# Mutating an antibody Fv against an Enterococcus DUF2187 protein

The target is a DUF2187 domain-containing protein from an unclassified Enterococcus, or possibly one domain of it.

Target sequence: MLREVEIGKEYVCQAIGFNHLVVGTIERVYTNTVMLKVDKYHKTEEKHLMACHFKVLVKYSEVLRESNALTKEQVVSL

Starting Fv, numbered sequentially along each chain: VH: EVQLVQSGAELKKPGESLKISCKASGYTLEYYKIVWVRQMPGEGLEWMGSIVPIVDYIRYSLSFEGRVTFSVDKSTTTAYLQWSSLKVSDSAIYYCARIELFSTGDDIDVPWGQGTLVTVSS VL: DIVMTQSPSSLSASVGDRVTITCRASQSIGNQLNWYQQKPGKAPKVLIYAVSNLASGIPSRFSGSGSGSHFTLTISSLQPEDFATYYCQEDYSGSSSTFGQGTKVEIK

The two are predicted to dock like this:
């Protein structure tokens, strides 16, 4: 298990092929990417996310912050 | 209703440093994406890059990487654009804009600052 | 890099005219295309996001359409306050963005 990312935890990410950051839970890890189930997103991404069933790929370098590392106020603001 | 107020016009010489500011009136910038845009005299808009302070996510356009630095001072709610060594070709108007990270409503608002004119000449 | 090409570069039209501005991307960008208006001496403002969604406070005479790599902005009945330069912008990736070169609309 990689120390930097954990399956089942929620992260703020810049996903491949998306403009806005997303918040989601890592479901799978691969050699160079993780698969994220998106829970929170910018409305302009919704049509794209629907087409991929809200599952996106994220490079390890683009997994930016675990949501638990943010304050409750910061999470609500996101 | 959000207003971004940018610092005043600058007259500089080549090789000098410069730091210009973009301040949100009544709101913090920490929880937003801040975009910087250059507009050279008589020309169009040019995306310089963005900063998302809450997750320390910074991206520069290839044209500007290594030439400028973005930062945000959380205590004063102010975003900064900075050069270590100006060139004459840096003469332009520089805009900041604020973008919501997540939006659930139908209304999209992208407030822009009024612009900062930077003139670099010998 | 994605190149955004607008046409025409400028146009002159009368109040009441229907105006169409096109924007082409060098590759498919899905629906990640925005339109901005900039009046002389002023900061840009967003008109349309994600191809066809009017931004807050934008009159219904503005509309957008297209997909993939070909997009249009339409002003159904040009008004005197629509004198401005219009830009398209691709937002395909969070790591970069590109504006078109702009279209200047002049009112006769």
């Amino acid at each position: 298990m990689l120390r930097e990312v954990e399956i089942g935890k929620e992260y703020v990410c810049q996903a491949i092929g998306f403009n806005h950051l997303v918040v989601g839970t890592i479901e799978r890890v691969y050699t160079n990417t993780v698969m994220l189930k998106v829970d929170k997103y910018h409305k302009t991404e919704e049509k794209h996310l629907m087409a991929c069933h809200f599952k996106v790929l994220v490079k390890y370098s683009e997994v930016l912050r675990e949501s638990n590392a943010l304050t409750k106020e910061q999470v609500v603001s996101l | 209703e959000v207003q971004l107020v940018q610092s005043g016009a600058e007259l500089k010489k080549p090789g000098e440093s410069l730091k210009i500011s973009c301040k949100a009136s009544g709101y913090t910038l920490e929880y937003y994406k801040i975009v910087w845009v250059r507009q050279m005299p008589g020309e169009g808009l040019e995306w310089m890059g963005s900063i998302v302070p809450i997750v320390d996510y910074i991206r520069y356009s290839l044209s500007f990487e290594g030439r400028v630095t973005f930062s945000v001072d959380k205590s004063t709610t102010t975003a900064y654009l900075q050069w270590s060594s100006l060139k004459v070709s840096d003469s332009a108007i520089y805009y900041c804009a604020r973008i919501e990270l997540f939006s659930t409503g139908d209304d999209i608002d992208v407030p822009w600052g009024q612009g900062t004119l930077v003139t670099v000449s010998s | 890099d994605i190149v955004m090409t607008q046409s025409p570069s400028s146009l002159s039209a009368s109040v009441g005219d229907r105006v169409t501005i096109t924007c082409r991307a060098s590759q498919s960008i899905g629906n990640q295309l925005n339109w901005y208006q900039q009046k002389p001496g002023k900061a840009p403002k967003v008109l349309i996001y994600a191809v066809s969604n009017l931004a807050s406070g934008i009159p219904s005479r503005f509309s957008g359409s297209g997909s993939g790599s070909h997009f249009t902005l339409t002003i159904s009945s040009l008004q005197p306050e629509d004198f401005a330069t219009y830009y398209c912008q691709e937002d395909y990736s969070g790591s970069s963005s590109t504006f078109g070169q702009g279209t200047k609309v002049e009112i006769k």

All structures and binding effects described here come from computer prediction, not laboratory measurement.

## Step 1: VH Y57L/F102Y

The starting design is the first baseline. VH Tyr57, in CDR-H2, packs against the target's Gln14, Leu21, Glu62 and Leu64 and hydrogen-bonds to Glu62. VH Phe102, in CDR-H3, nestles among the target's Leu21, Val22, Val23, Lys40, Tyr41 and Leu78. Is the Y57L/F102Y variant a stronger binder?

No, it is predicted to be weaker, and the baseline stays. The pose shifts, Leu57 finds no lasting contact, and Tyr102 keeps only Val23, Lys40 and Tyr41. Leucine lacks tyrosine's reach and hydroxyl, while a hydroxyl at 102 may suit its largely nonpolar surroundings poorly. Either mutation could be responsible.

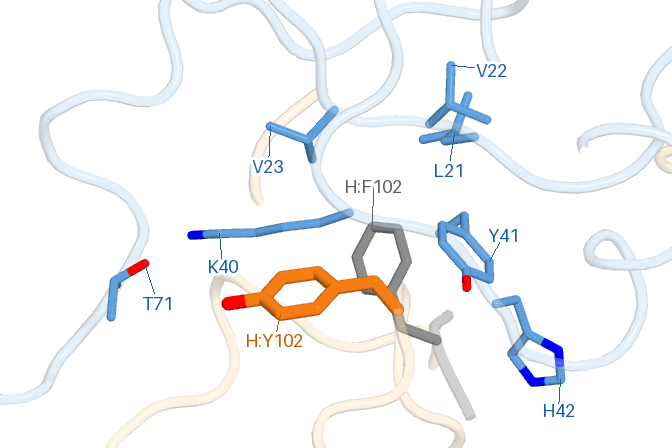
VH F102Y near the target's Leu21, Val23, Lys40 and Tyr41, with the old side chain gray, the new one orange and target residues blue. Each close-up shows one of several predicted models, with close polar atoms joined by dashes; some don't hold up in repeat predictions, and the text doesn't count them.

## Step 2: VH Y31F/I54S

VH Tyr31, in CDR-H1, rests on the target's Gln74 and Ser77. VH Ile54, in CDR-H2, covers the target's Leu70, Gln74 and Leu78, and its backbone hydrogen-bonds to Arg65. Does binding get worse or better with Y31F/I54S?

Worse, the model predicts, so the pair is dropped. Phe31 lies against Leu70 and Gln74, while Ser54 keeps only the backbone bond. VH Glu30 also loses its hydrogen bond to Gln74. Serine is probably too small and polar to cover the leucines, though Y31F may contribute.

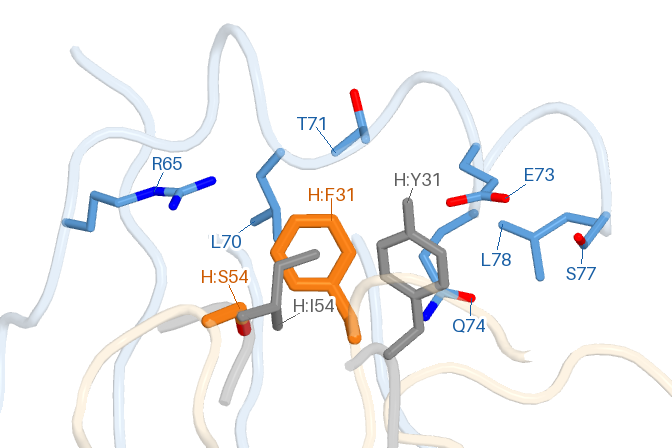
VH Y31F/I54S with the target's Arg65, Leu70, Gln74, Ser77 and Leu78.

## Step 3: VL Y92W

VL Tyr92, in CDR-L3, only grazes the target's Gly17, Phe18 and Asn19. Could Y92W boost affinity?

No, it likely reduces the modelled affinity and is not kept. Trp92 merely brushes the target's Gly17, Asn19 and His48. The larger ring seems to add bulk without useful packing, but such faint contacts explain little.

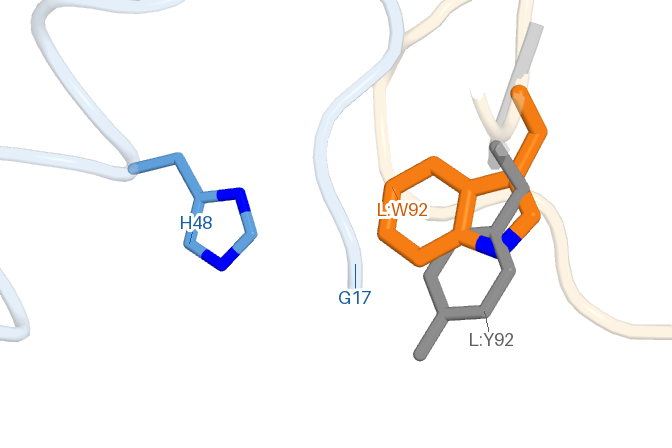
VL Y92W beside the target's Gly17 and His48.

## Step 4: VH F102Y/I108H

VH Phe102 fills the patch around the target's Leu21, Val23 and Tyr41, while VH Ile108, also in CDR-H3, skims the target's His42. True or false: compared with the baseline, F102Y/I108H changes binding very little.

False; predicted binding deteriorates, and the baseline stands. The model cannot place this variant reliably, so its contacts are unknown. Both variants carrying Tyr102 lose ground, which suggests its hydroxyl is unwelcome, but neither tests it alone.

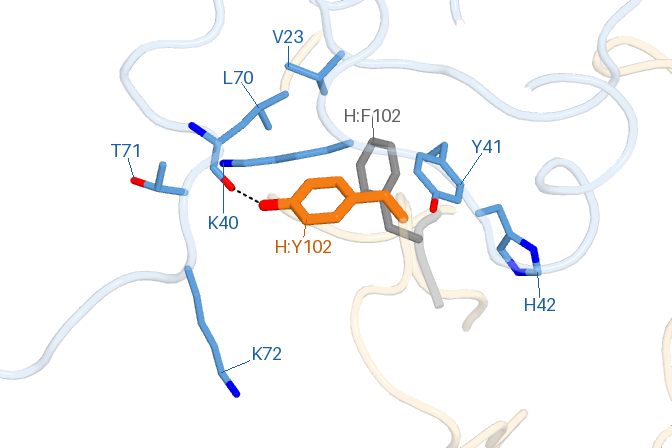
VH F102Y with the target's Val23, Lys40, Tyr41 and His42.

## Step 5: VH L101F/D106F

In CDR-H3, VH Leu101 lightly touches the target's His20, Leu21, His42 and Leu78, and VH Asp106 forms a salt bridge with the target's Lys43. How would L101F/D106F change engagement with the target?

It weakens predicted engagement greatly and is discarded. No dependable pose emerges. Phenylalanine at 106 cannot form the salt bridge, and a ring at 101 may crowd the interface, but these effects cannot be separated.

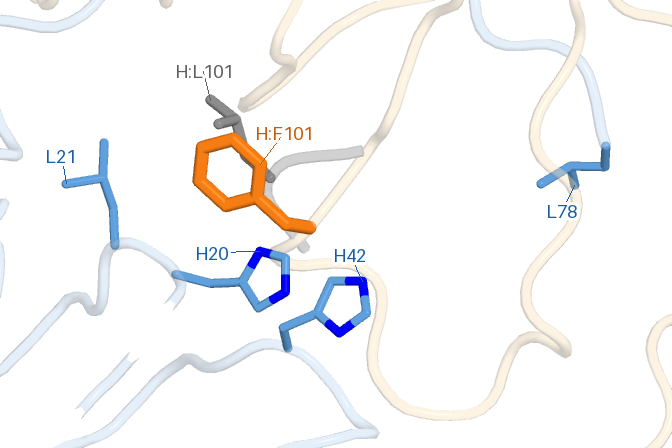
VH L101F among the target's His20, Leu21, His42 and Leu78.

## Step 6: VH V55H/D56G

In CDR-H2, VH Val55 sits against the target's Val12 and Leu64, and VH Asp56 makes a salt bridge with the target's Arg65. Is the V55H/D56G variant a stronger binder?

No, it is computed to be far weaker and is set aside. Its position on the target is uncertain. Histidine may be too large and polar for this nonpolar spot, while glycine removes the charge and could loosen the loop.

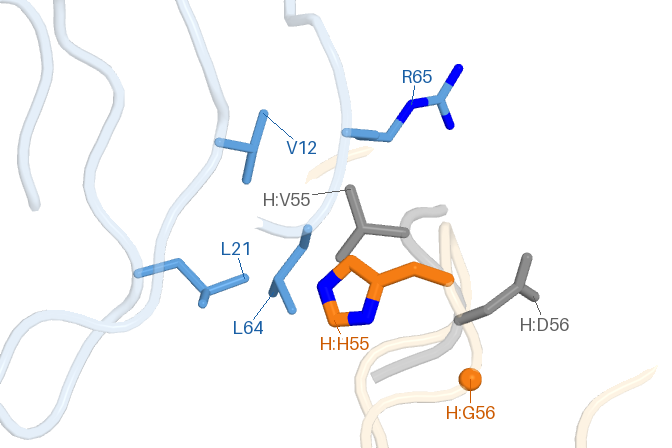
VH V55H/D56G with the target's Val12, Leu21, Leu64 and Arg65.

## Step 7: VH L101K/G105D

VH Leu101 lies loosely by the target's His20, Leu21, His42 and Leu78, and VH Gly105, further along CDR-H3, just reaches the target's Lys43. Does binding get worse or better with L101K/G105D?

Much worse, by prediction, so the baseline is unchanged. The model settles on no convincing arrangement. Lysine may be a poor partner for the histidines, or the loop may need glycine's flexibility at 105.

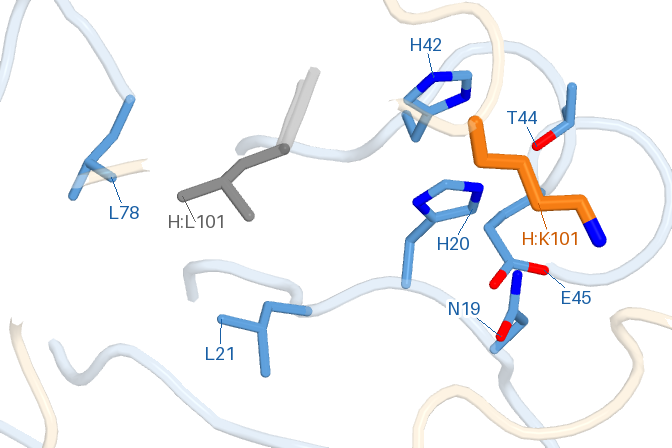
VH L101K, laid onto the earlier design's pose, near the target's His20, Leu21 and His42.

## Step 8: VH V52F/D106Y

VH Val52, in CDR-H2, contacts the target's Leu21, and VH Asp106 pairs with the target's Lys43. Could V52F/D106Y boost affinity?

No, predicted affinity falls sharply, and the pair is dropped. The complex is too uncertain for contacts to be read. An aromatic residue again replaces the acid facing Lys43, a plausible cost, but Phe52 could also be too bulky.

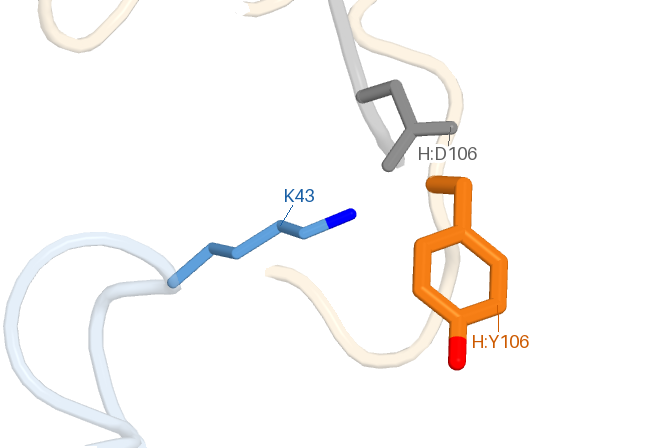
VH D106Y beside the target's Lys43.

## Step 9: VH K33T

VH Lys33, in CDR-H1, makes only glancing contact with the target's Asn19. True or false: K33T changes binding very little.

False; modelled binding deteriorates severely, and Lys33 stays. The variant has no trustworthy pose. So light a contact does not explain the loss; the lysine may instead support neighbouring loops or balance nearby acidic residues.

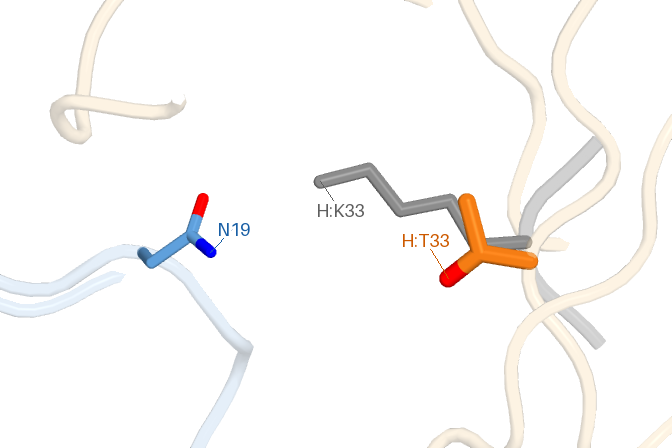
VH K33T beside the target's Asn19.

## Step 10: VH L101E/VL Y92S

VH Leu101 skims the target's His20, Leu21, His42 and Leu78, and VL Tyr92 skims the target's Gly17, Phe18 and Asn19. How would L101E/Y92S change engagement?

It strengthens predicted engagement, and this variant becomes the baseline. Glu101 packs against His20 and Leu21 and hydrogen-bonds to His20 and the Leu21 backbone. Ser92 keeps the same faint contacts as tyrosine. Elsewhere, VL Gln32 gains a bond to the target's Thr44 backbone, VH Tyr31 trades the target's Gln74 and Ser77 for Val12, and VH Glu30 loses its bond to Gln74.

A carboxylate can accept hydrogen bonds that leucine, phenylalanine and lysine side chains cannot. That makes Glu101 a plausible source of the gain, although Ser92 may share the credit.

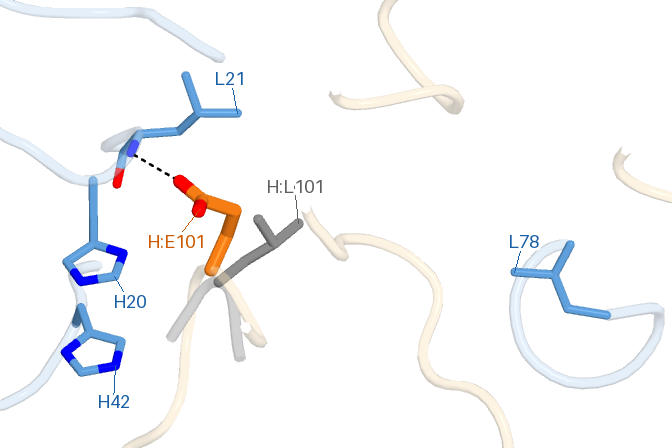
VH L101E among the target's His20, Leu21, His42 and Leu78.

## Step 11: VL D91A

VL Asp91, in CDR-L3, presses against the target's Asn19 and hydrogen-bonds to it. Is the D91A variant a stronger binder?

Yes, it is predicted to be stronger, and it joins L101E/Y92S in the baseline. Ala91 hardly meets Asn19, but VL Gln32 now packs there, and VH Glu30 settles against the target's Gln74. The aspartate's hydrogen bond may not have repaid the cost of shielding a charge from water, particularly with Glu101 bound to the adjacent stretch of target.

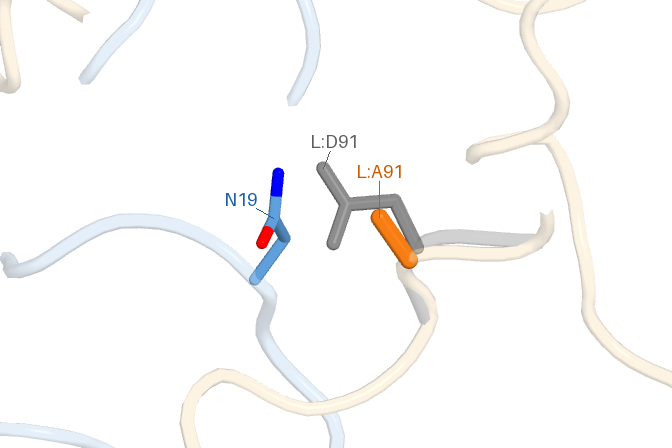
VL D91A beside the target's Asn19.

## Step 12: VH V55P

In the current baseline, VH Val55 leans on the target's Leu64 and Arg65. Does binding get worse or better with V55P?

Worse, according to the model, so valine stays. Pro55 adds contacts with the target's Val12 and Leu21, but VH Ile54 loses its backbone hydrogen bond to Arg65. Proline's rigid ring probably reshapes the loop at a cost that the extra packing cannot cover.

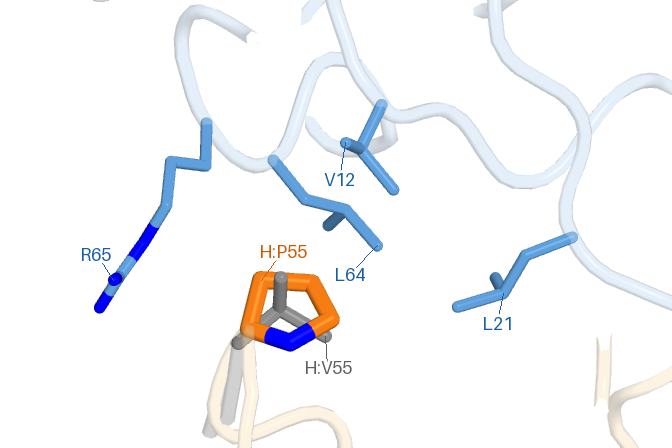
VH V55P with the target's Val12, Leu21, Leu64 and Arg65.

## Step 13: VL N31M

VL Asn31, in CDR-L1, hydrogen-bonds to the backbone of the target's Thr44. Could N31M boost affinity?

No, computed affinity stays about level, and the mutation is not adopted. Met31 has no persistent contact, and VL Gln32 loses its bonds to Thr44 and its packing against the target's Asn19. These exposed hydrogen bonds may be worth little, since water can replace them.

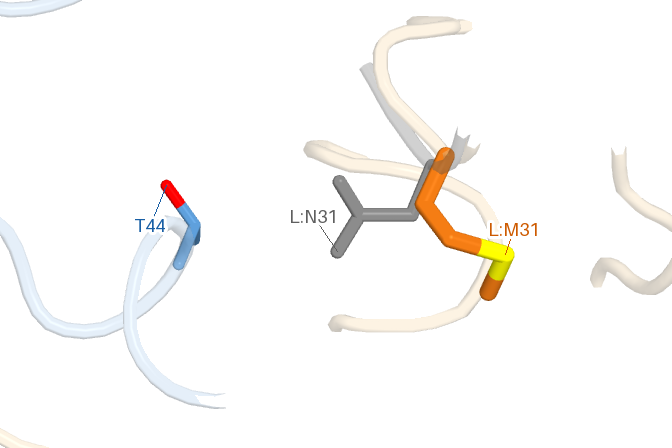
VL N31M beside the target's Thr44.

## Step 14: VH I99A

VH Ile99, at the base of CDR-H3, just brushes the target's His20. True or false: I99A changes binding very little.

False; predicted binding deteriorates, and the baseline holds. Ala99 has no stable contact with the target, and the contacts of VH Glu30, Tyr31, Ile54 and Val55 are reshuffled. Isoleucine's bulk may brace CDR-H3, which would matter more than its direct contact.

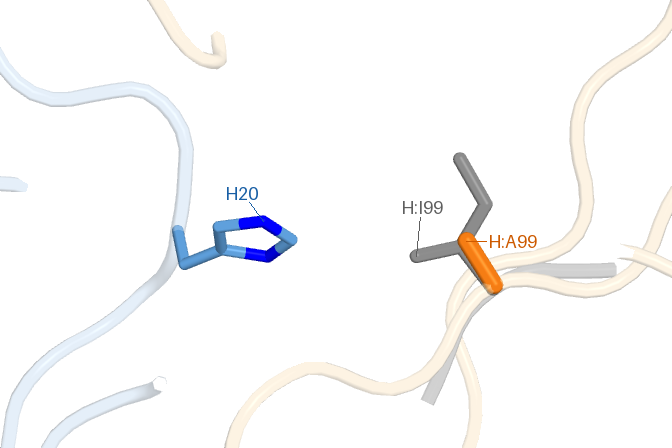
VH I99A beside the target's His20.

## Step 15: VH S103N/VL S92E

VH Ser103, in CDR-H3, tucks against the target's His42 and shares a backbone-to-backbone hydrogen bond with Lys43. VL Ser92 grazes the target's Gly17, Phe18 and Asn19. How would S103N/S92E change engagement?

It weakens modelled engagement greatly and is discarded. Asn103 keeps the backbone bond but loses the His42 packing, and Glu92 only brushes Phe18 and Asn19. Asparagine may be too large for the site, or glutamate may restore an unfavorable charge near Asn19. The modest contact changes do not fully explain so large a drop.

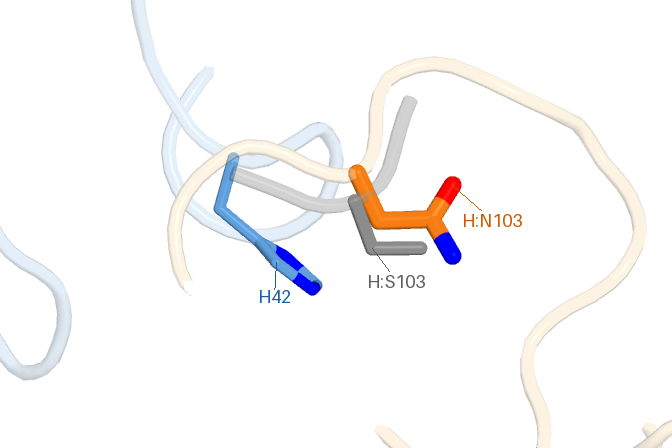
VH S103N beside the target's His42.

## Step 16: VH Y27H

VH Tyr27, in CDR-H1, makes marginal contact with the target's Ser77. Is the Y27H variant a stronger binder?

No, it is predicted to bind about as well, so tyrosine stays. His27 makes no regular contact. VH Tyr31 exchanges the target's Val12 and Leu70 for Ser77, and VH Ile54 gains Gln74 and Leu78. This edge of the interface appears to tolerate several arrangements.

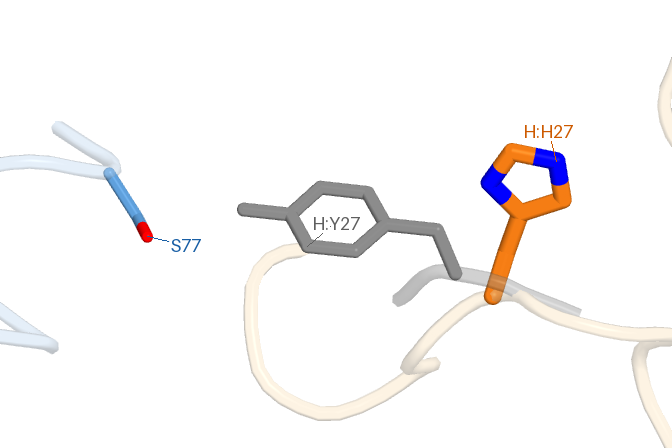
VH Y27H beside the target's Ser77.

## Step 17: VH Y57N/I108T

VH Tyr57 now spans the target's Gln14, Glu62 and Leu64, hydrogen-bonding to Glu62. VH Ile108 lightly meets the target's His42 and Thr44. Does binding get worse or better with Y57N/I108T?

Worse, the model indicates, and the pair is dropped. Asn57 retains only Leu64, while Thr108 grazes the target's Lys43. Like leucine, asparagine seems too short to replace tyrosine's ring and hydroxyl, though this pair alone cannot assign the loss.

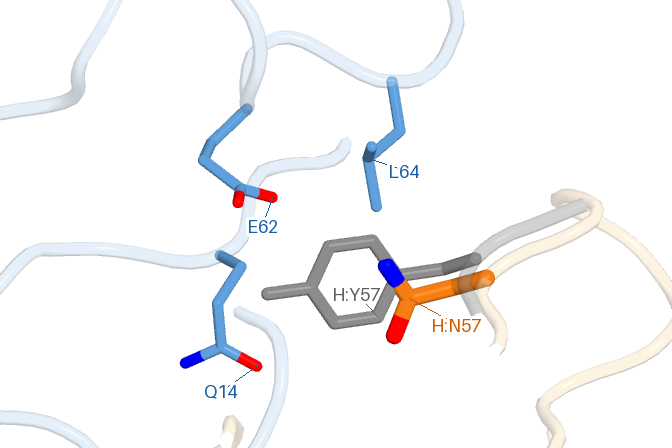
VH Y57N with the target's Gln14, Glu62 and Leu64.

## Step 18: VH I108T

VH Ile108 sits at the interface rim, skimming the target's His42 and Thr44. Could I108T alone boost affinity?

No, predicted affinity stays roughly level, and the baseline is retained. Thr108 still brushes His42, so little is gained or lost. This points to Y57N as the main cause of the loss in step 17.

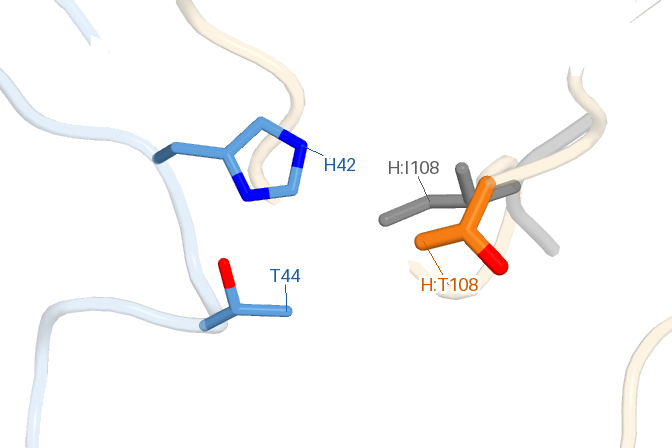
VH I108T near the target's His42 and Thr44.

## The resulting design

The best design carries VH L101E and VL D91A/Y92S. It is predicted to bind far better than the starting Fv, with a confidently modelled interface.

Final sequence: VH: EVQLVQSGAELKKPGESLKISCKASGYTLEYYKIVWVRQMPGEGLEWMGSIVPIVDYIRYSLSFEGRVTFSVDKSTTTAYLQWSSLKVSDSAIYYCARIEEFSTGDDIDVPWGQGTLVTVSS VL: DIVMTQSPSSLSASVGDRVTITCRASQSIGNQLNWYQQKPGKAPKVLIYAVSNLASGIPSRFSGSGSGSHFTLTISSLQPEDFATYYCQEASSGSSSTFGQGTKVEIK

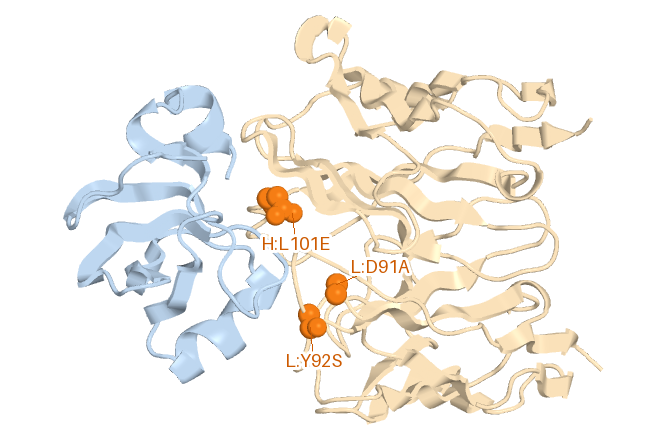
The whole final complex, with the target pale blue, the binder pale orange and side chains that differ from the start as orange spheres.

## What this target wants from a binder

The predictions favor a CDR-H3 with glutamate at VH 101 to bond with the target's His20 and Leu21 backbone, phenylalanine at VH 102 for the patch around Val23 and Tyr41, and a small serine at VH 103 against His42. These preferences all rest on paired mutations.

In CDR-H2, they favor tyrosine at VH 57 to span the target's Gln14, Glu62 and Leu64, with VH Arg59 also pairing with Glu62. Compact nonpolar residues suit VH 54 and 55, provided the backbone bond to the target's Arg65 survives. Near the target's Asn19, small uncharged residues fare best at VL 91 and 92.

The predictions argue against proline at VH 55, tryptophan at VL 92, and shortening VH Lys33 or Ile99, despite their slight contacts. Aromatic residues at VH 106 are suspect, though never tested alone. VH Y27H, VH I108T and VL N31M are each tolerated but offer no predicted gain.